# Nanobody variants against a Frankiaceae anti-sigma factor antagonist

Target, the anti-sigma factor antagonist: MYPSVRVEVSGRQAVVVRPIGDVDYSSLEPLREALLDARIAGVRDIVVDLAEVSFMDSQGLAVILFAHQRQRSVGGRLILRSPSEEIARLLCVTNVAHVIDVESGNSQRDPAAPRAGGEAPRRSQWRG

Starting nanobody, numbered sequentially along the chain: QVQLVESGGGLVQPGRSLRLSCAASGYTFGILLMAWYRQAPGKQRELVASIPILGGTEYADSVKGRFTISRDNGKNTVYLQMNSLKPEDTAVYYCNVRPYDYWGQGTQVTVSS

Computed backbone of the complex, before any changes:
Amino acid sequence: MYPSVRVEVSGRQAVVVRPIGDVDYSSLEPLREALLDARIAGVRDIVVDLAEVSFMDSQGLAVILFAHQRQRSVGGRLILRSPSEEIARLLCVTNVAHVIDVESGNSQRDPAAPRAGGEAPRRSQWRG
Amino acid sequence: QVQLVESGGGLVQPGRSLRLSCAASGYTFGILLMAWYRQAPGKQRELVASIPILGGTEYADSVKGRFTISRDNGKNTVYLQMNSLKPEDTAVYYCNVRPYDYWGQGTQVTVSS
């Protein structure tokens, strides 16, 4: 059986936490525990990778927001990565995207990105 | 998906030392915290020592100064050096990793004259 949340150490003081499937009231506890374990383990920077999240409710968002504040309290940060269009819309409607940095996962540009022959590509403000 | 194998337990006289080892195998990429717990007969399991992937170790008050936890991240192995053992240290010692809260089967430590 594979865990519903994958955790991977990514360089010094950084961890990627990747929930899989639904993150809602009935399924959020593995995510909550992984985020707490990262904090206890001294991890400063957390990336929550949403690429495999199919659904999220307000309880799942609350878990993420709480972990974000917890990381800030120790001088670290929590960011979100690779939300689907549906999850990205949820993050915008709830204003979570104004509180937590959100980045696209694969540097795939906006579909309206300029073609060769006369334009500047759109660049992410996030520079890792 | 993480398997933990403890070793190093045994019967020793008071004042002697033992070193416990716990090797983790399987999906070890995300191991953040490694710890030793112990459970004496008739008592609840208690934390003995923990070692996070980053930062400082923690110890139960009853073992501070006598026990030392360490880890070898390249081998995904945690150790517990137990010096100046007392009869009160008699217990089954369990290895634990987080996240996912995996446990080993335990190794018996008996301190008796």
């Amino acid at each position: 059986m594979y865990p519903s949340v994958r955790v991977e150490v990514s360089g010094r003081q950084a961890v990627v936490v990747r929930p899989i499937g639904d993150v809602d009231y009935s399924s959020l506890e593995p995510l909550r525990e992984a985020l707490l374990d990262a904090r206890i383990a001294g991890v400063r920077d957390i990336v929550v990778d949403l690429a495999e999240v199919s659904f999220m409710d307000s309880q799942g968002l609350a878990v993420i927001l709480f972990a974000h504040q917890r990381q800030r309290s120790v001088g670290g940060r929590l960011i979100l990565r690779s939300p689907s269009e549906e999850i990205a819309r949820l993050l915008c409607v709830t204003n979570v995207a104004h509180v937590i940095d959100v980045e696209s996962g694969n540097s795939q540009r906006d579909p309206a990105a300029p073609r060769a022959g006369g334009e500047a590509p759109r660049r992410s403000q996030w520079r890792g | 998906q993480v398997q933990l194998v403890e070793s190093g337990g045994g019967l020793v006289q008071p004042g002697r030392s033992l070193r416990l080892s716990c090797a983790a195998s399987g999906y070890t990429f995300g191991i953040l915290l490694m710890a030793w717990y112990r459970q004496a007969p008739g008592k609840q399991r208690e934390l003995v020592a923990s070692i996070p992937i980053l930062g400082g170790t923690e110890y139960a008050d009853s073992v501070k100064g006598r026990f030392t936890i360490s880890r070898d991240n390249g081998k995904n192995t945690v150790y517990l050096q137990m010096n100046s053992l007392k009869p009160e240290d008699t217990a089954v010692y369990y290895c634990n990793v987080r996240p996912y809260d995996y446990w080993g089967q335990g190794t018996q430590v008996t301190v008796s004259s």

All structures and outcomes here are a model's predictions, untested by experiment.

## P52A

Problem: How does P52A, in the binder's CDR2, compare with the starting design?

Solution: It scores above the start and becomes the reference. Like proline, the smaller alanine rests against Ala41 on a target helix. Binder Tyr27, Gly30 and Leu54 lose hydrogen bonds to the target backbone, so the contacts do not explain the gain.

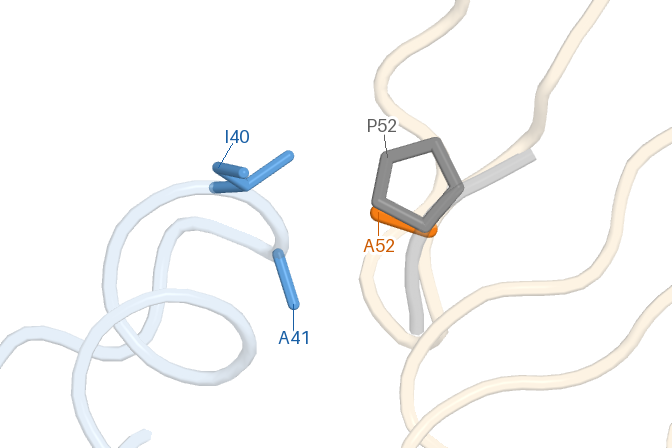
P52A beside target Ile40 and Ala41, with the old side chain gray, the new one orange and target residues blue. Throughout, dashed lines are the polar contacts of just the one model drawn; only those that persist from model to model count as bonds in the text.

## L33I+I53L+P99V

Problem: What follows from L33I+I53L+P99V, one change in each CDR?

Solution: Predicted affinity is much lower, and the reference stays. Binder Ile33 keeps target Asp37 and Ile40 but loses Ala41, while Leu53 still meets target Val9. Binder Val99 touches target Ala34, whereas proline touched Val7. Losing proline's rigidity may matter, but no change is isolated.

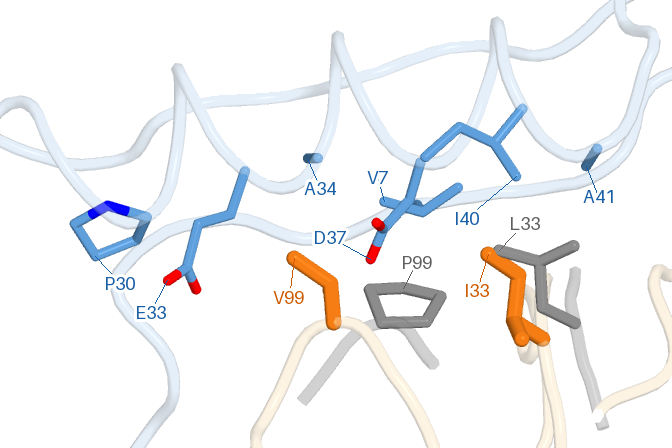
P99V and L33I near target Val7, Ala34, Asp37 and Ile40.

## G30W+L32V+Y100D

Problem: How does the binder fare with G30W+L32V in CDR1 and Y100D in CDR3?

Solution: It scores far below the reference, and the model cannot place it reliably. In the reference, binder Gly30 grazes target Val7, Leu32 lies against Val7, Asp37 and Ala38, and Tyr100 hydrogen-bonds to the backbone of Val5 and Val7. A bulky tryptophan, a shorter valine or a new charge could each disturb this fit.

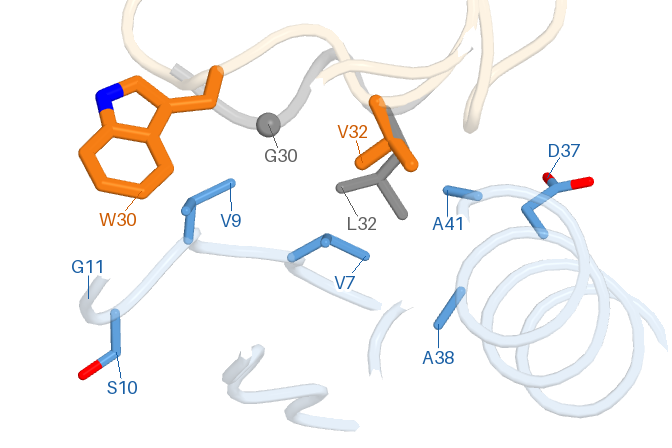
L32V and G30W, overlaid on the earlier pose, near target Val7, Val9 and Ala38.

## L32R+L54V

Problem: What happens when L32R+L54V replaces two binder leucines?

Solution: The pair is predicted to diminish binding sharply, leaving no dependable pose. Arginine plausibly suits the largely nonpolar spot by target Val7 and Ala38 poorly, despite nearby Asp37. Valine also has less reach than binder Leu54, which touches target Gln13. The reference is unchanged.

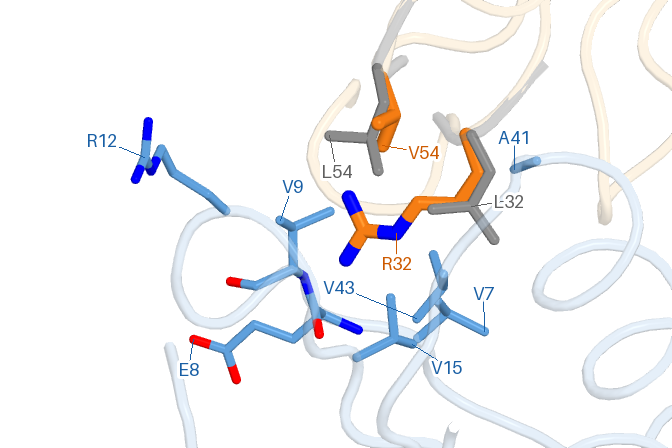
L32R and L54V, overlaid on the earlier pose, near target Val7, Val9 and Val43.

## F29S+L54F+D101N

Problem: Where does F29S+L54F+D101N, spread over the three CDRs, rank?

Solution: Predicted affinity is higher, and this variant becomes the reference. Binder Phe29 only brushed target Val9, whereas serine hydrogen-bonds to the Val7 backbone, as Gly30 now does again. Binder Phe54 extends leucine's contact with target Gln13 to Val9 and Val43, nonpolar partners suited to a ring. Binder position 101 has no lasting contact either way.

In the binder's CDR3, Tyr100 gains target Pro3, but it and Pro99 let go of Val7. The new bonds and wider packing probably outweigh this, though the credit cannot be divided.

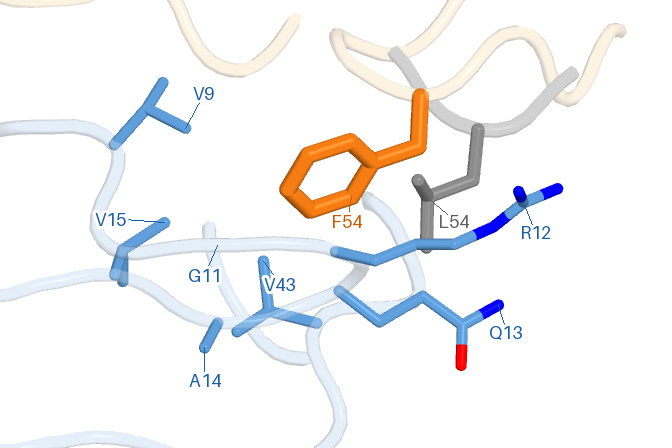
L54F among target Val9, Gln13 and Val43.

## L33Y+F54P

Problem: What does L33Y+F54P, in CDR1 and CDR2, do?

Solution: The variant falls far below the reference, with its placement uncertain. Tyrosine may be too large where binder Leu33 meets target Asp37, Ile40 and Ala41. Proline restricts the backbone and is unlikely to cover target Val9, Gln13 and Val43 as phenylalanine does.

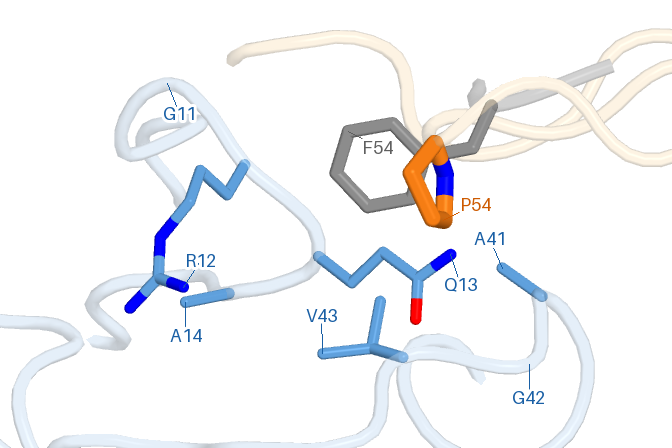
F54P near target Gln13, Ala41 and Val43.

## I53D+Y100L

Problem: How does I53D+Y100L, in CDR2 and CDR3, compare?

Solution: Predicted affinity drops steeply, and no trustworthy complex emerges. Aspartate brings a charge to where binder Ile53 touches nonpolar target Val9, a likely mismatch. Leucine replaces binder Tyr100, which lies against target Pro3 and Val5 and bonds to the Val5 backbone. The two effects cannot be separated, and neither change is kept.

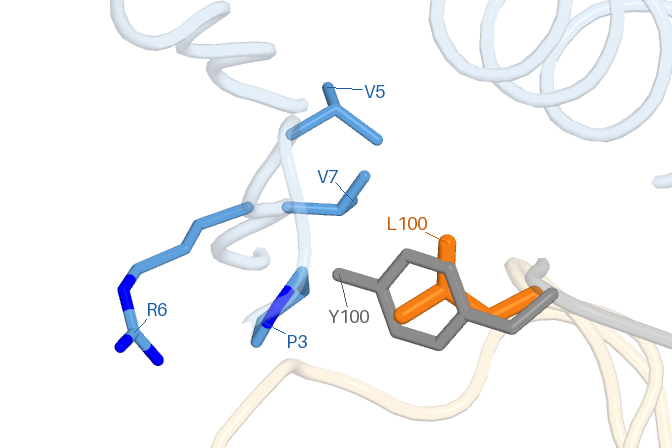
Y100L beside target Pro3, Val5 and Val7.

## S29M+G30L

Problem: What comes of putting two larger side chains into CDR1 with S29M+G30L?

Solution: The variant scores below the reference and is dropped. Binder Met29 trades serine's hydrogen bond for packing on target Pro3, Arg6 and Val7. Binder Leu30 keeps the backbone bond to target Val7 and lies along Val7, Glu8 and Val9. Binder Thr28 and Tyr100 gain hydrogen bonds, but Ile53 loses target Val9. The added CDR1 bulk may come at the expense of CDR2's fit.

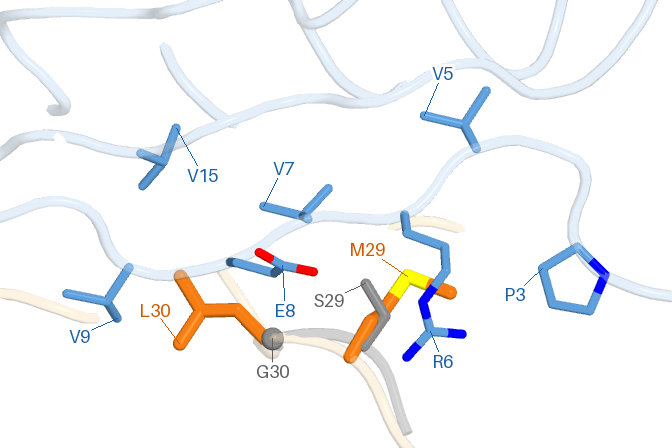
S29M and G30L along target Pro3, Arg6, Val7, Glu8 and Val9.

## L32F+Y102W

Problem: What is the effect of L32F+Y102W, in CDR1 and CDR3?

Solution: It is predicted to diminish binding greatly, so the reference stands. Binder Phe32 adds target Val15 and Ala41 to leucine's contacts, yet Ser29 loses its bond to Val7 and Tyr100 switches its bond from Val5 to Val7. Binder Tyr102 hardly touched target Met1, and tryptophan finds no steady partner. The ring at 32 may wedge neighboring residues out of place.

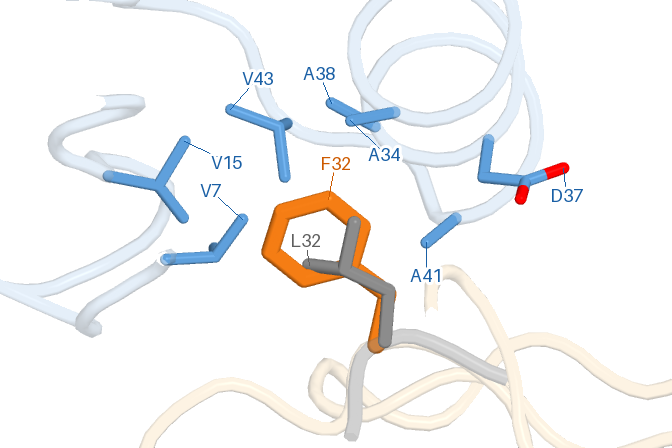
L32F among target Val7, Val15, Asp37, Ala38 and Ala41.

## R98F

Problem: How does the single CDR3 change R98F fare?

Solution: Predicted affinity is far lower, and arginine stays. Phenylalanine touches target Asp37 and Arg123 but cannot form arginine's salt bridge with Asp37. The binder shifts, and its Ser29, Leu32 and Ile53 lose target Val7, Asp37 and Val9, respectively. This suggests that the charge pair anchors the whole pose.

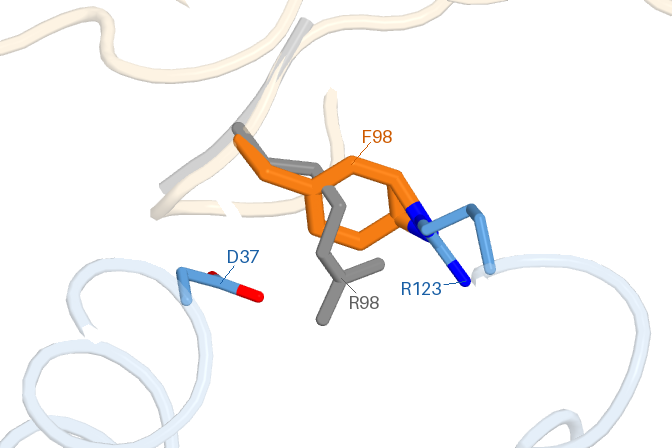
R98F near target Asp37 and Arg123, with the old binder overlaid on the new pose.

## S29G+G30N

Problem: How does S29G+G30N in CDR1 compare with the reference?

Solution: It is predicted to boost binding and becomes the reference. Binder Gly29 gives up serine's hydrogen bond and only skims the target. Binder Asn30 keeps the backbone bond to target Val7, rests on Glu8 and Val9, and adds a hydrogen bond to the Val9 backbone. Binder Thr28 now meets target Arg6. Asparagine's amide seems well suited to this strand's backbone, and glycine may give it room.

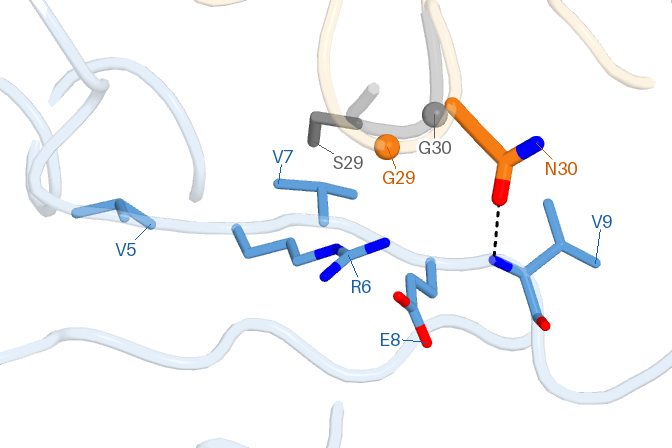
G30N and S29G along target Arg6, Val7, Glu8 and Val9.

## L33I+Y100G

Problem: What results from pairing L33I in CDR1 with Y100G in CDR3?

Solution: The pair scores above the reference and replaces it. Binder Ile33 again keeps target Asp37 and Ile40 while losing Ala41. Binder Gly100 abandons tyrosine's contacts with target Pro3 and Val5, and its backbone bonds to Glu33 on the helix. Tyrosine is therefore dispensable here, and glycine may allow a loop shape that aspartate and leucine do not. L33I also appeared in a much poorer variant, so its own contribution is unclear.

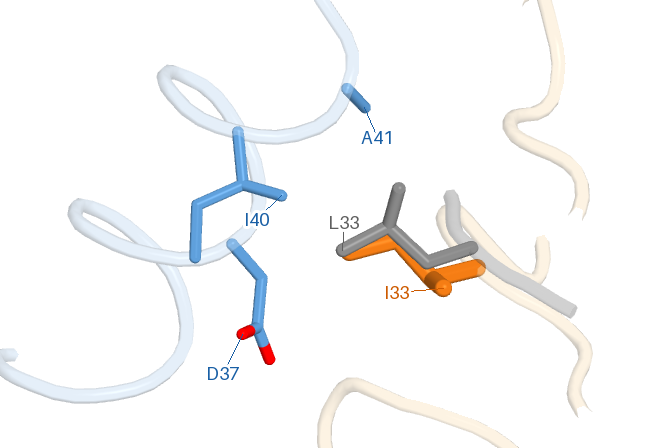
L33I beside target Asp37, Ile40 and Ala41.

## G29Y+F54T

Problem: Where does G29Y+F54T, in CDR1 and CDR2, leave the binder?

Solution: It lands far below the reference. Binder Tyr29 leans on target Arg6, which Thr28 no longer touches. Binder Thr54 hydrogen-bonds to the target Ala41 backbone but forfeits the ring's contacts with Val9, Gln13 and Val43, probably a poor exchange.

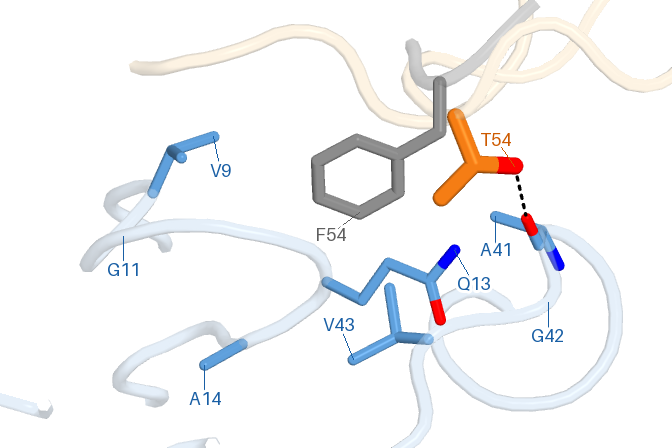
F54T near target Val9, Gln13, Ala41 and Val43.

## G29L+N30L+F54L

Problem: What happens with three binder leucines, G29L+N30L+F54L?

Solution: Predicted affinity is much lower, and the pose is unresolved. The changes add bulk at binder position 29, remove the amide at 30 beside the target Val9 backbone, and take away the ring spanning Val9, Gln13 and Val43. Earlier designs held a pose with Leu30 or Leu54, so Leu29 or the combination may be responsible.

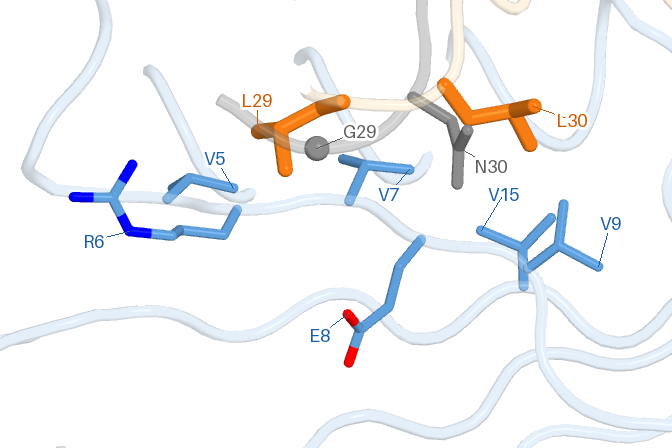
N30L and G29L along target Arg6, Val7, Glu8 and Val9.

## Y102F

Problem: Does removing a hydroxyl from CDR3 with Y102F matter?

Solution: The variant scores about level with the reference, which is retained. Binder Tyr102 only brushes target Pro3 and phenylalanine makes no lasting contact, consistent with a position on the interface's fringe.

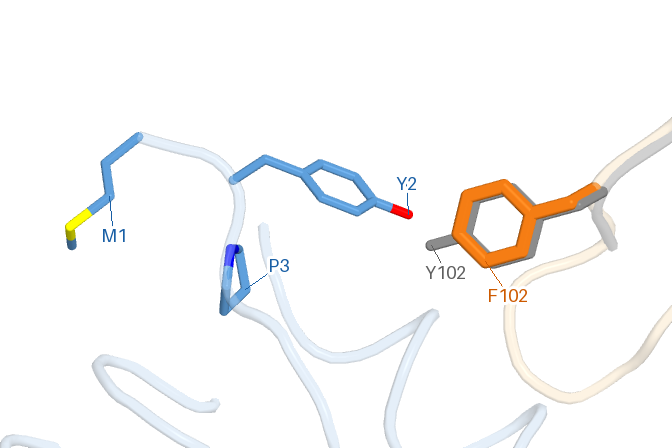
Y102F near target Met1, Tyr2 and Pro3.

## What this target wants

The best design is the L33I+Y100G variant, which differs from the start by F29G+G30N+L33I+P52A+L54F+Y100G+D101N. It scores far above the start, with a confidently modelled interface.

Its sequence: QVQLVESGGGLVQPGRSLRLSCAASGYTGNILIMAWYRQAPGKQRELVASIAIFGGTEYADSVKGRFTISRDNGKNTVYLQMNSLKPEDTAVYYCNVRPGNYWGQGTQVTVSS

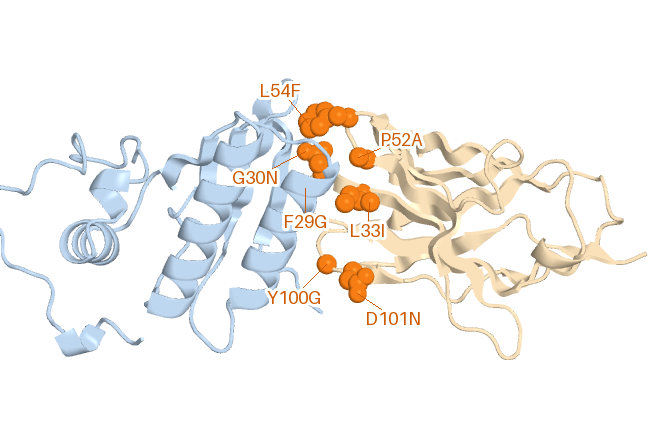
The whole final complex, with the target pale blue, the binder pale orange and side chains that differ from the start as orange spheres.

The predictions favor a binder that grips both a strand and a helix. Along the target strand, binder Thr28 meets Arg6, and polar Asn30 bonds to the backbone of Val7 and Val9. Medium-sized, nonpolar Leu32 bridges target Val7 and the helix, and Ile53 and aromatic Phe54 cover Val9, with the ring also reaching Gln13 and Val43.

On the target helix, the predictions favor positively charged binder Arg98, which in this design forms salt bridges with both Glu33 and Asp37. Binder Ile33 packs against target Asp37 and Ile40, small Ala52 against Ala41 and Pro99 against Ala34, while Gly100 offers its backbone to Glu33.

The clearest thing to avoid is losing that arginine's charge. Evidence from combined changes also argues against bulk at binder position 29, replacing Leu32, a charge at 53 and small residues at 54. Extra contacts alone do not ensure higher predicted affinity.